# A nanobody against a DUF86 domain-containing protein

The target was a DUF86 domain-containing protein from the Bacteroidota/Chlorobiota group, or possibly one domain of it. Its site was a helical surface mixing charged and hydrophobic side chains.

Target sequence: MFEEEEESNKVKKSALFIKANEIYVLVSKIASLIPEEDSLLSSFRDIIIEDAFTICSKVAGAYNSDIYEVRMESAVLIRKAALDLKLQYHNLKAFEFREIEYYPLIIGHIEEFRLLFLDWVDTFDETDKLEDEWGLFS

Starting nanobody (VHH): EVQLVESGGGLVQPGGSLRLSCAASGYTSSIFLMGWYRQAPGKGREFVAAITDLGFTAYADSVKGRFTISRDNSKNTVYLQMNSLRAEDTAVYYCAADLGTGELFQYWGQGTQVTVSS

Computed backbone of the complex, before any changes:
Amino acid sequence: MFEEEEESNKVKKSALFIKANEIYVLVSKIASLIPEEDSLLSSFRDIIIEDAFTICSKVAGAYNSDIYEVRMESAVLIRKAALDLKLQYHNLKAFEFREIEYYPLIIGHIEEFRLLFLDWVDTFDETDKLEDEWGLFS
Amino acid sequence: EVQLVESGGGLVQPGGSLRLSCAASGYTSSIFLMGWYRQAPGKGREFVAAITDLGFTAYADSVKGRFTISRDNSKNTVYLQMNSLRAEDTAVYYCAADLGTGELFQYWGQGTQVTVSS
């Protein structure tokens, strides 16, 4: 019981999670500038918030896992969310989001996160594999 | 509680340079995001540049290549180096700070006048 809370606090203090949270904070602030009455831009607002949340939630869920497959699956989803978040710049620009000039701040923080992500992936130990009946990690 | 004090404004000829500074007090940690805005007479407040505590920057298209934002995290101070100044850069320049909570930018300075005139 108390060890589970200690591991949760350990994740929250990790550099990887701190940077994921900074992306979420920046995305939330910039998304708040998207006018609610613009239905096209509003859908992109929801997408970028969801991508940023995915990065945070998957880091939180996988950081202390000892299971290679759990770590790698989460890493793939984190990478997808981060790449999608970077690419959303083009949709927001094409649909004339007036505050697009802030978006490079998000892209810069994603790059810093990516460097820490690489360090995290380097800790994955294939000898900690479990059987995968779906054949992805055999 | 966070207070921002701008300095470095003044009168300058077209093509000239100025360096603005903004010191933040009342906060001991590194400020999450700092930036510069400007307001010309009869116009709304306009984004100029921003910089995160990690040093990543963003610029308005109108100033890219001419202005450079930088910061000194140990002093919670942000700078704006303005080169190749033009008459349309004439404005009151405001420093802004964001602690990472709430909506974008919670704290603002009083502004410093930049006038570009021959």

Residues are numbered sequentially along each chain, without an antibody scheme. One stretch of the site included target K19, E22, V25, L26 and K29, and the other ran from E101 to E112. The 118-residue binder met them with its CDR loops and several framework residues. Every structure and binding outcome was computed, and none was measured. Each mutant was compared with its parent, the best design up to that point.

## F32->Y/L33->I

With F32->Y/L33->I on the binder, predicted affinity decreased relative to the parent. In CDR1, F32 had rested on target E22, V25 and L26, and binder L33 on target L105. The mutant could not be placed reliably. An added hydroxyl or a branch nearer the backbone may have disturbed this packing, but the two effects were not separated.

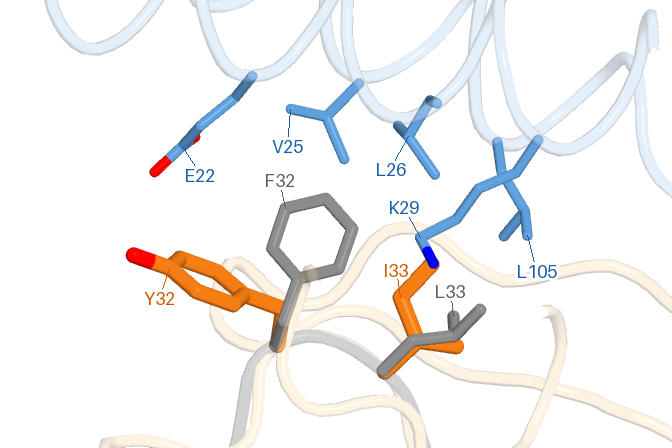
F32->Y/L33->I laid onto the parent's pose, with old side chains gray, new ones orange, and target E22, V25, L26, K29 and L105 blue. Here and below, any dashes link polar atoms that lie close in one sampled model; some don't hold up in repeat predictions, and the text doesn't count them.

## F56->L/E103->D

Carrying F56->L/E103->D, the binder was severely impaired in predicted binding. F56 in CDR2 had covered target G108, H109 and E112, while E103 in CDR3 made a backbone hydrogen bond to target K29. Both side chains became smaller, but without a dependable model of the complex, the loss could not be assigned to either.

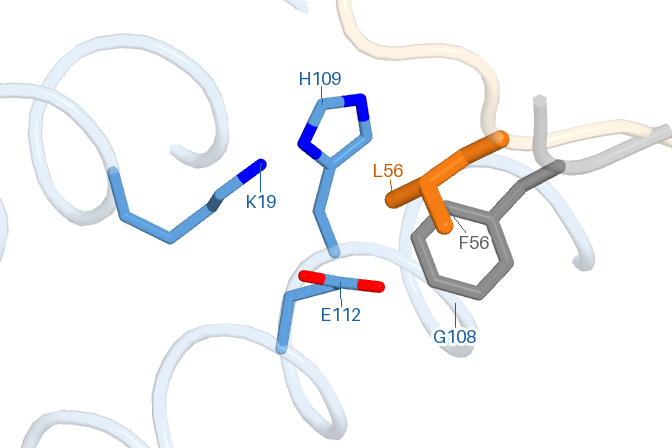
F56->L beside target K19, G108, H109 and E112.

## L104->Q

For the L104->Q mutant, computed affinity declined steeply. The CDR3 leucine had lain against target K29 and Y102, and no convincing pose emerged without it. Glutamine is similar in size, but its polar amide probably made a poor partner for a lysine's hydrocarbon stem and a tyrosine ring.

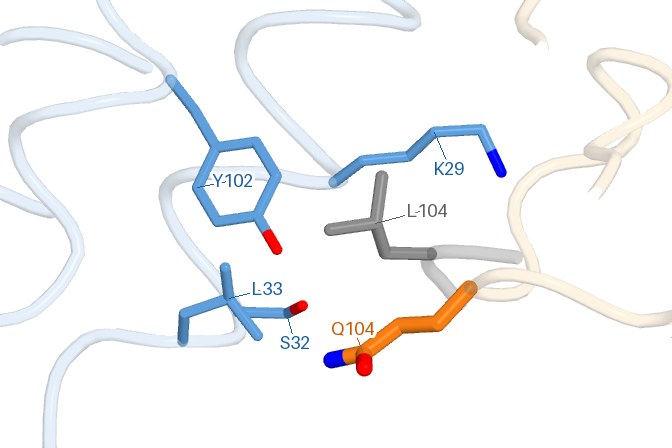
L104->Q laid onto the parent's pose, with target K29, S32, L33 and Y102.

## D98->E

The edit D98->E greatly decreased predicted affinity. D98 in CDR3 had both touched target K29 and formed a salt bridge with it, whereas the mutant's position was uncertain. Glutamate keeps the charge and adds a methylene, which suggested that reach mattered here and negative charge alone was insufficient.

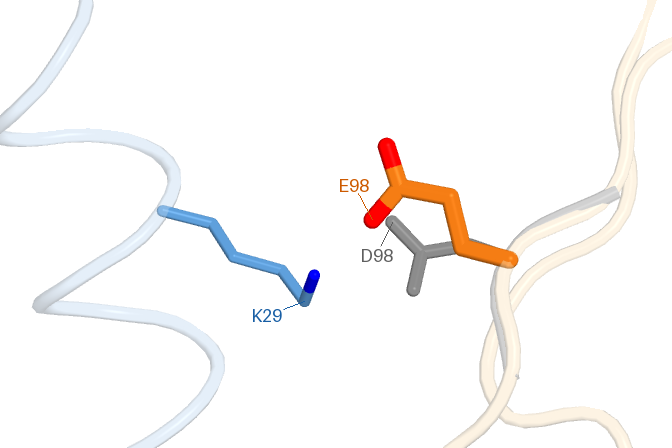
D98->E laid onto the parent's pose, with target K29.

## T52->L

With T52->L, the binder was much impaired in modelled binding and had no well-defined pose. T52 in CDR2 had fitted against target L105 and H109 and hydrogen-bonded to the histidine. Leucine lacks the hydroxyl and takes more room, so either a lost bond or crowding could have been responsible.

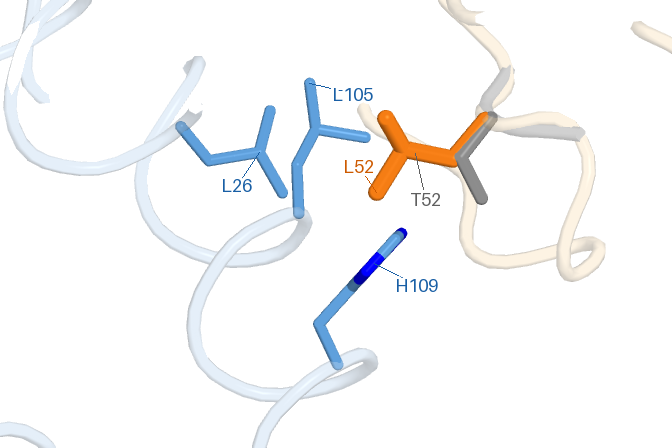
T52->L laid onto the parent's pose, with target L26, L105 and H109.

## L104->K

For L104->K, predicted affinity fell sharply. The edit put a positive charge where leucine had met target K29 and Y102. Repulsion from K29 was plausible, although the complex was too uncertain to show it. Since neutral glutamine had also fared badly, lost hydrophobic packing was the simpler shared explanation.

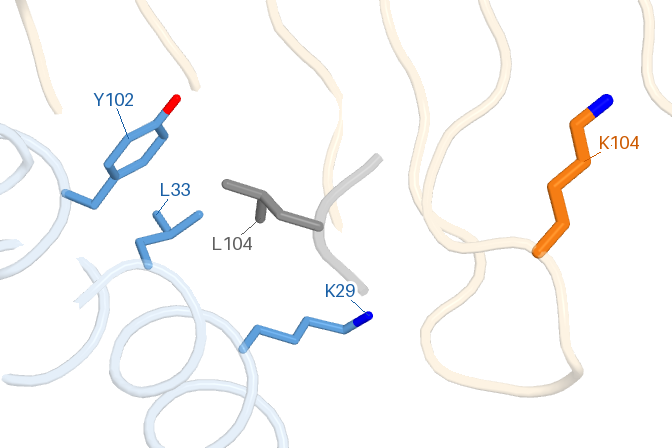
L104->K laid onto the parent's pose, with target K29, L33 and Y102.

## L104->A

Placing L104->A on the binder decreased computed affinity by a wide margin, again leaving the pose unresolved. Alanine is nonpolar but was probably too short to fill leucine's place against target K29 and Y102. Together, the edits at this position pointed to a need for both bulk and hydrophobicity.

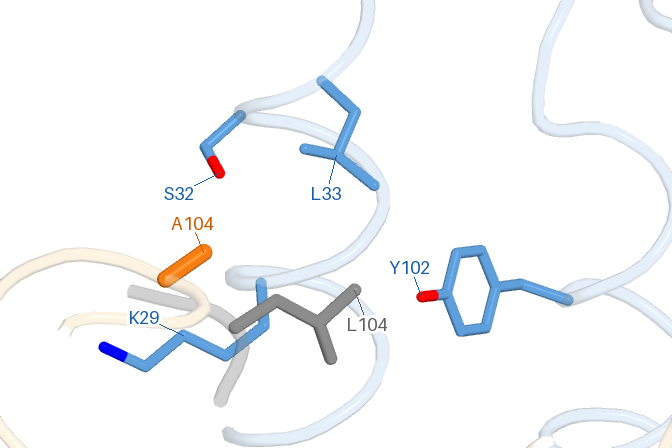
L104->A beside target K29, S32, L33 and Y102.

## F32->L/Q106->L

Bearing F32->L/Q106->L, the binder was predicted to bind far more weakly than its parent. F32 had spanned target E22, V25 and L26, whereas Q106 in CDR3 only grazed target K29. Loss of the ring was therefore the likelier cause, but neither edit was tested alone, and the new contacts could not be established.

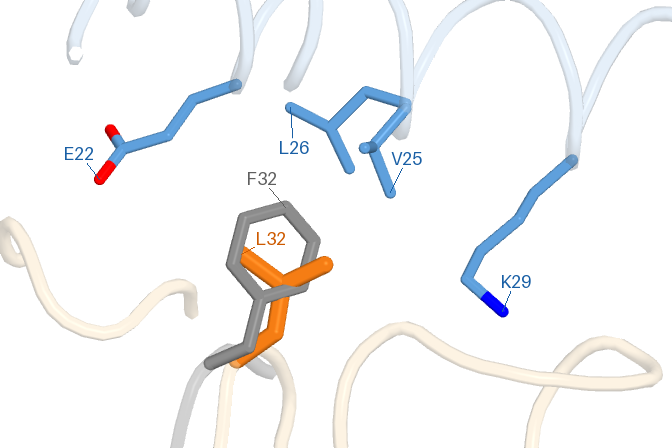
F32->L beside target E22, V25, L26 and K29.

## G100->L/T101->G

For G100->L/T101->G, modelled affinity dropped heavily, and no trustworthy complex was obtained. Binder G100 had only brushed target V25 and K29, while T101 made a backbone hydrogen bond to that lysine. Moving a glycine changes where a loop can bend, so the pair may have reshaped the CDR3 backbone around K29.

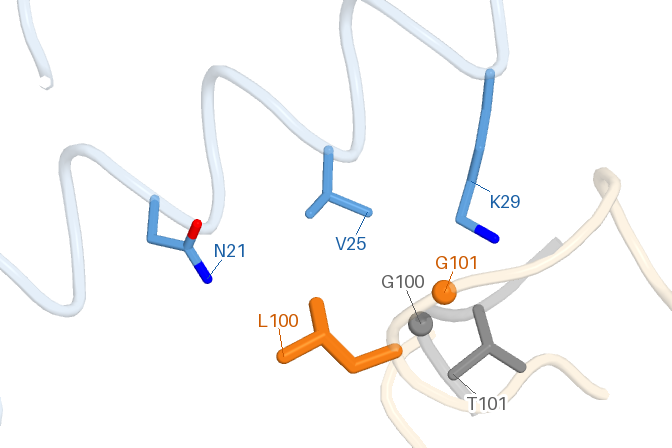
G100->L/T101->G beside target N21, V25 and K29.

## F56->R

With F56->R on the binder, predicted affinity decreased. The ring had lain over target G108, H109 and E112. Arginine could in principle pair with E112, but no reliable pose supported that pairing. A long, charged side chain may have been ill suited to lying close against this helix. The starting design remained the parent.

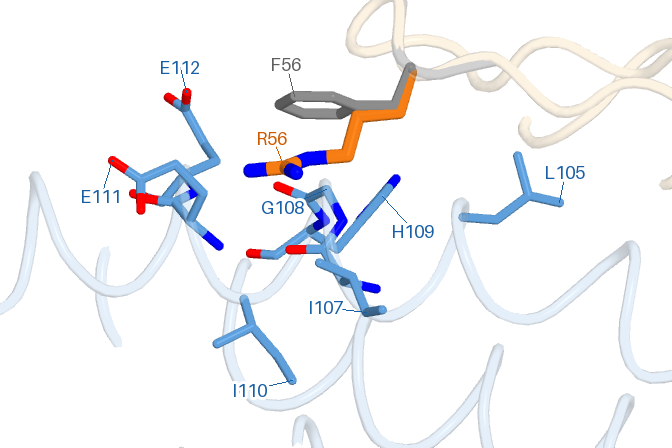
F56->R laid onto the parent's pose, with target residues including L105, G108, H109 and E112.

## D53->K

Carrying D53->K, the binder was improved in predicted binding. D53 in CDR2 had held a negative charge close to target E22, and lysine formed a salt bridge with the same glutamate. Elsewhere, binder F32 gained contact with target K29, and binder L54 lost its packing against target H109. Exchanging repulsion for attraction was the likely source of the gain, and this mutant became the parent.

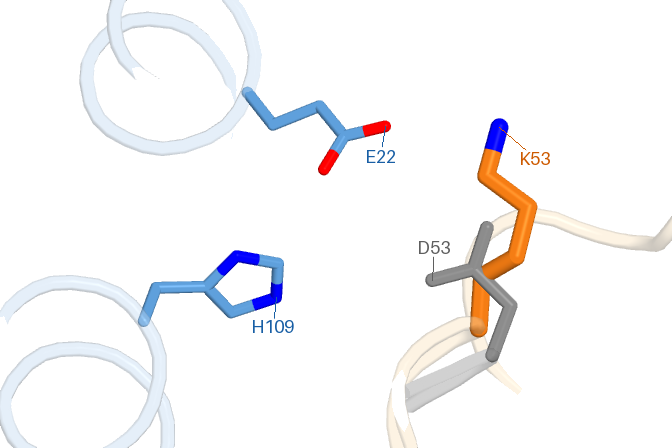
D53->K beside target E22 and H109.

## A58->I

For the A58->I mutant, computed affinity declined. A58 in CDR2 had touched target L105, and isoleucine reached P104 as well. However, binder T52 lost contact with L105, and framework D61 lost its backbone hydrogen bond to target E101, along with the close approach of their like charges. The larger side chain may have pushed neighbouring surfaces apart, costing more than it added.

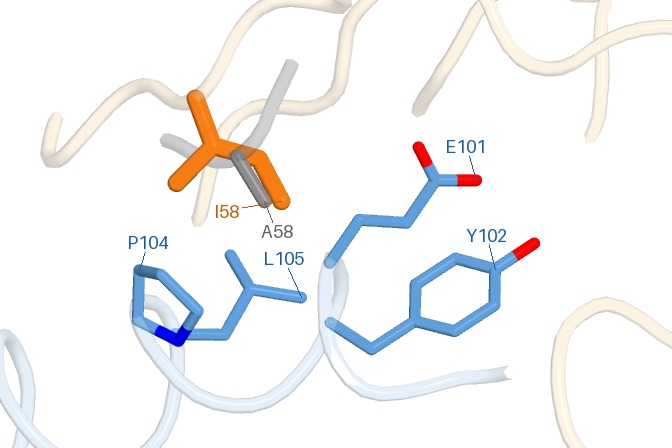
A58->I beside target E101, Y102, P104 and L105.

## K53->R/G100->S

The pair K53->R/G100->S markedly decreased predicted affinity and left the binding arrangement unclear. In the parent, K53 had paired with target E22, and G100 lay at the fringe of target V25 and K29. Arginine keeps the charge with a different shape, while serine restricts the backbone. Both mutants lacking G100 had fared badly, hinting at a role for glycine, but each carried another edit.

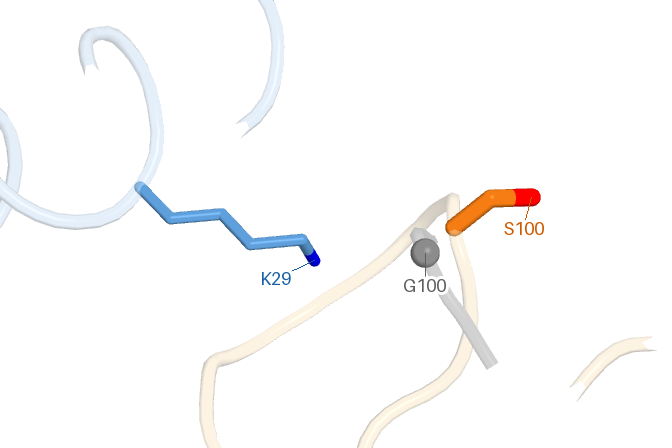
G100->S beside target K29.

## A50->P

With A50->P, the binder was greatly impaired in computed binding and could not be positioned with confidence. A50 in CDR2 had made only marginal contact with target L105, so direct contacts did not explain the result. Proline removes a backbone hydrogen-bond donor and may have distorted the strand leading into the loop.

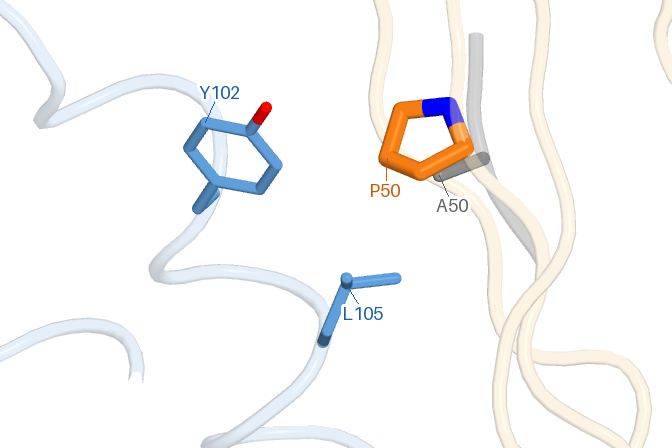
A50->P beside target Y102 and L105.

## L54->S/E103->P

For L54->S/E103->P, predicted affinity improved. L54 in CDR2 had leaned on target K19 and E112, and serine instead hydrogen-bonded to K19. At binder position 103, proline kept the backbone hydrogen bond to target K29 but gave up glutamate's bond to target S32. The salt bridge from binder K53 to target E22 also disappeared.

Serine may have suited its charged surroundings, and proline may have steadied CDR3, but neither could be credited alone. Both were carried forward.

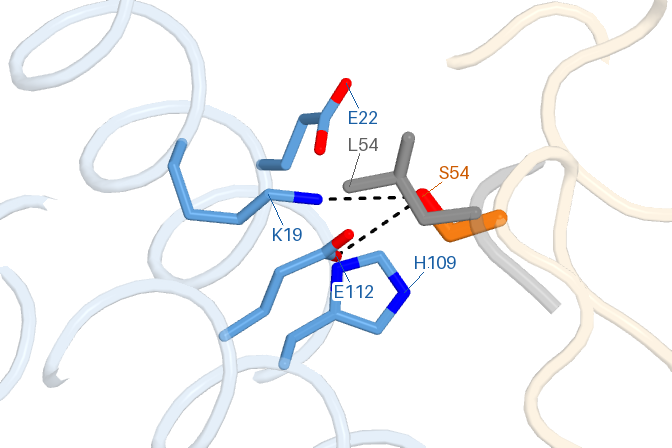
L54->S beside target K19, E22, H109 and E112.

## F56->V

With F56->V on the binder, predicted affinity increased greatly relative to the parent. Valine kept the contacts with target G108, H109 and E112 and added L105. Binder L33 regained its starting contact with target L105, and binder S54 exchanged its hydrogen bond to target K19 for one to H109.

A compact, branched side chain probably let CDR2 settle more snugly on the helix. Leucine had not shown this benefit, but it is longer and had been tested alongside E103->D in an earlier parent. V56 was retained.

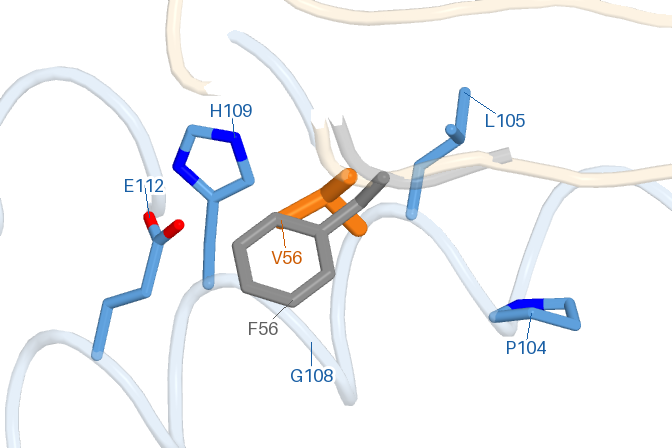
F56->V beside target P104, L105, G108, H109 and E112.

## S54->R/F105->T

Carrying S54->R/F105->T, the binder was strongly impaired in modelled binding, with no credible pose. S54 had hydrogen-bonded to target H109 and E112, while F105 in CDR3 scarcely reached target Y102. Arginine may have crowded the serine's niche, or removing the ring may have deprived CDR3 of internal support. Neither edit was kept.

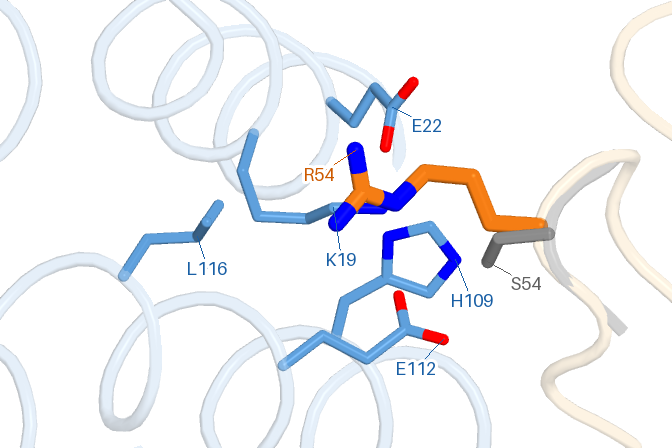
S54->R laid onto the parent's pose, with target K19, E22, H109, E112 and L116.

## D53->K/L54->S/F56->V/E103->P

The best design overall carried D53->K/L54->S/F56->V/E103->P. It was predicted to bind far better than the starting nanobody, and its interface was modelled with confidence.

Final sequence: EVQLVESGGGLVQPGGSLRLSCAASGYTSSIFLMGWYRQAPGKGREFVAAITKSGVTAYADSVKGRFTISRDNSKNTVYLQMNSLRAEDTAVYYCAADLGTGPLFQYWGQGTQVTVSS

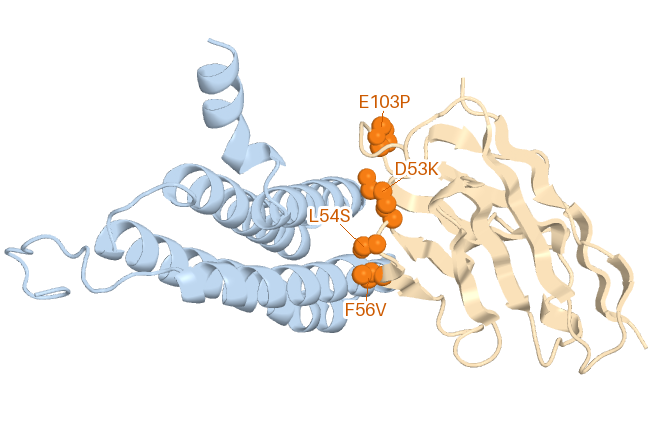
The whole final complex, with the target pale blue, the binder pale orange and the side chains that differ from the start as orange spheres.

## What the predictions favored

Around target K29, the predictions favored a CDR3 with a short acidic side chain at 98, backbone hydrogen bonds from 101 through 103, and a full-sized hydrophobic leucine at 104. Binder F32 covered target E22, V25 and L26. Framework Y37 and F47 engaged target Y102, though neither was varied.

Along target L105 to E112, they favored compact CDR2 side chains: hydroxyl-bearing T52 and S54 for hydrogen bonds, and V56 and A58 for close packing. Lysine was preferred to aspartate at binder position 53, near target E22, although its salt bridge did not persist in the final model.

The changes to avoid, by these predictions, were added bulk at binder 52 or 58, arginine at 56, proline at 50, a longer acid at 98, and a polar or small residue at 104. Keeping F32 and G100 also appeared prudent, though that evidence, like the support for S54 and P103, came only from paired edits.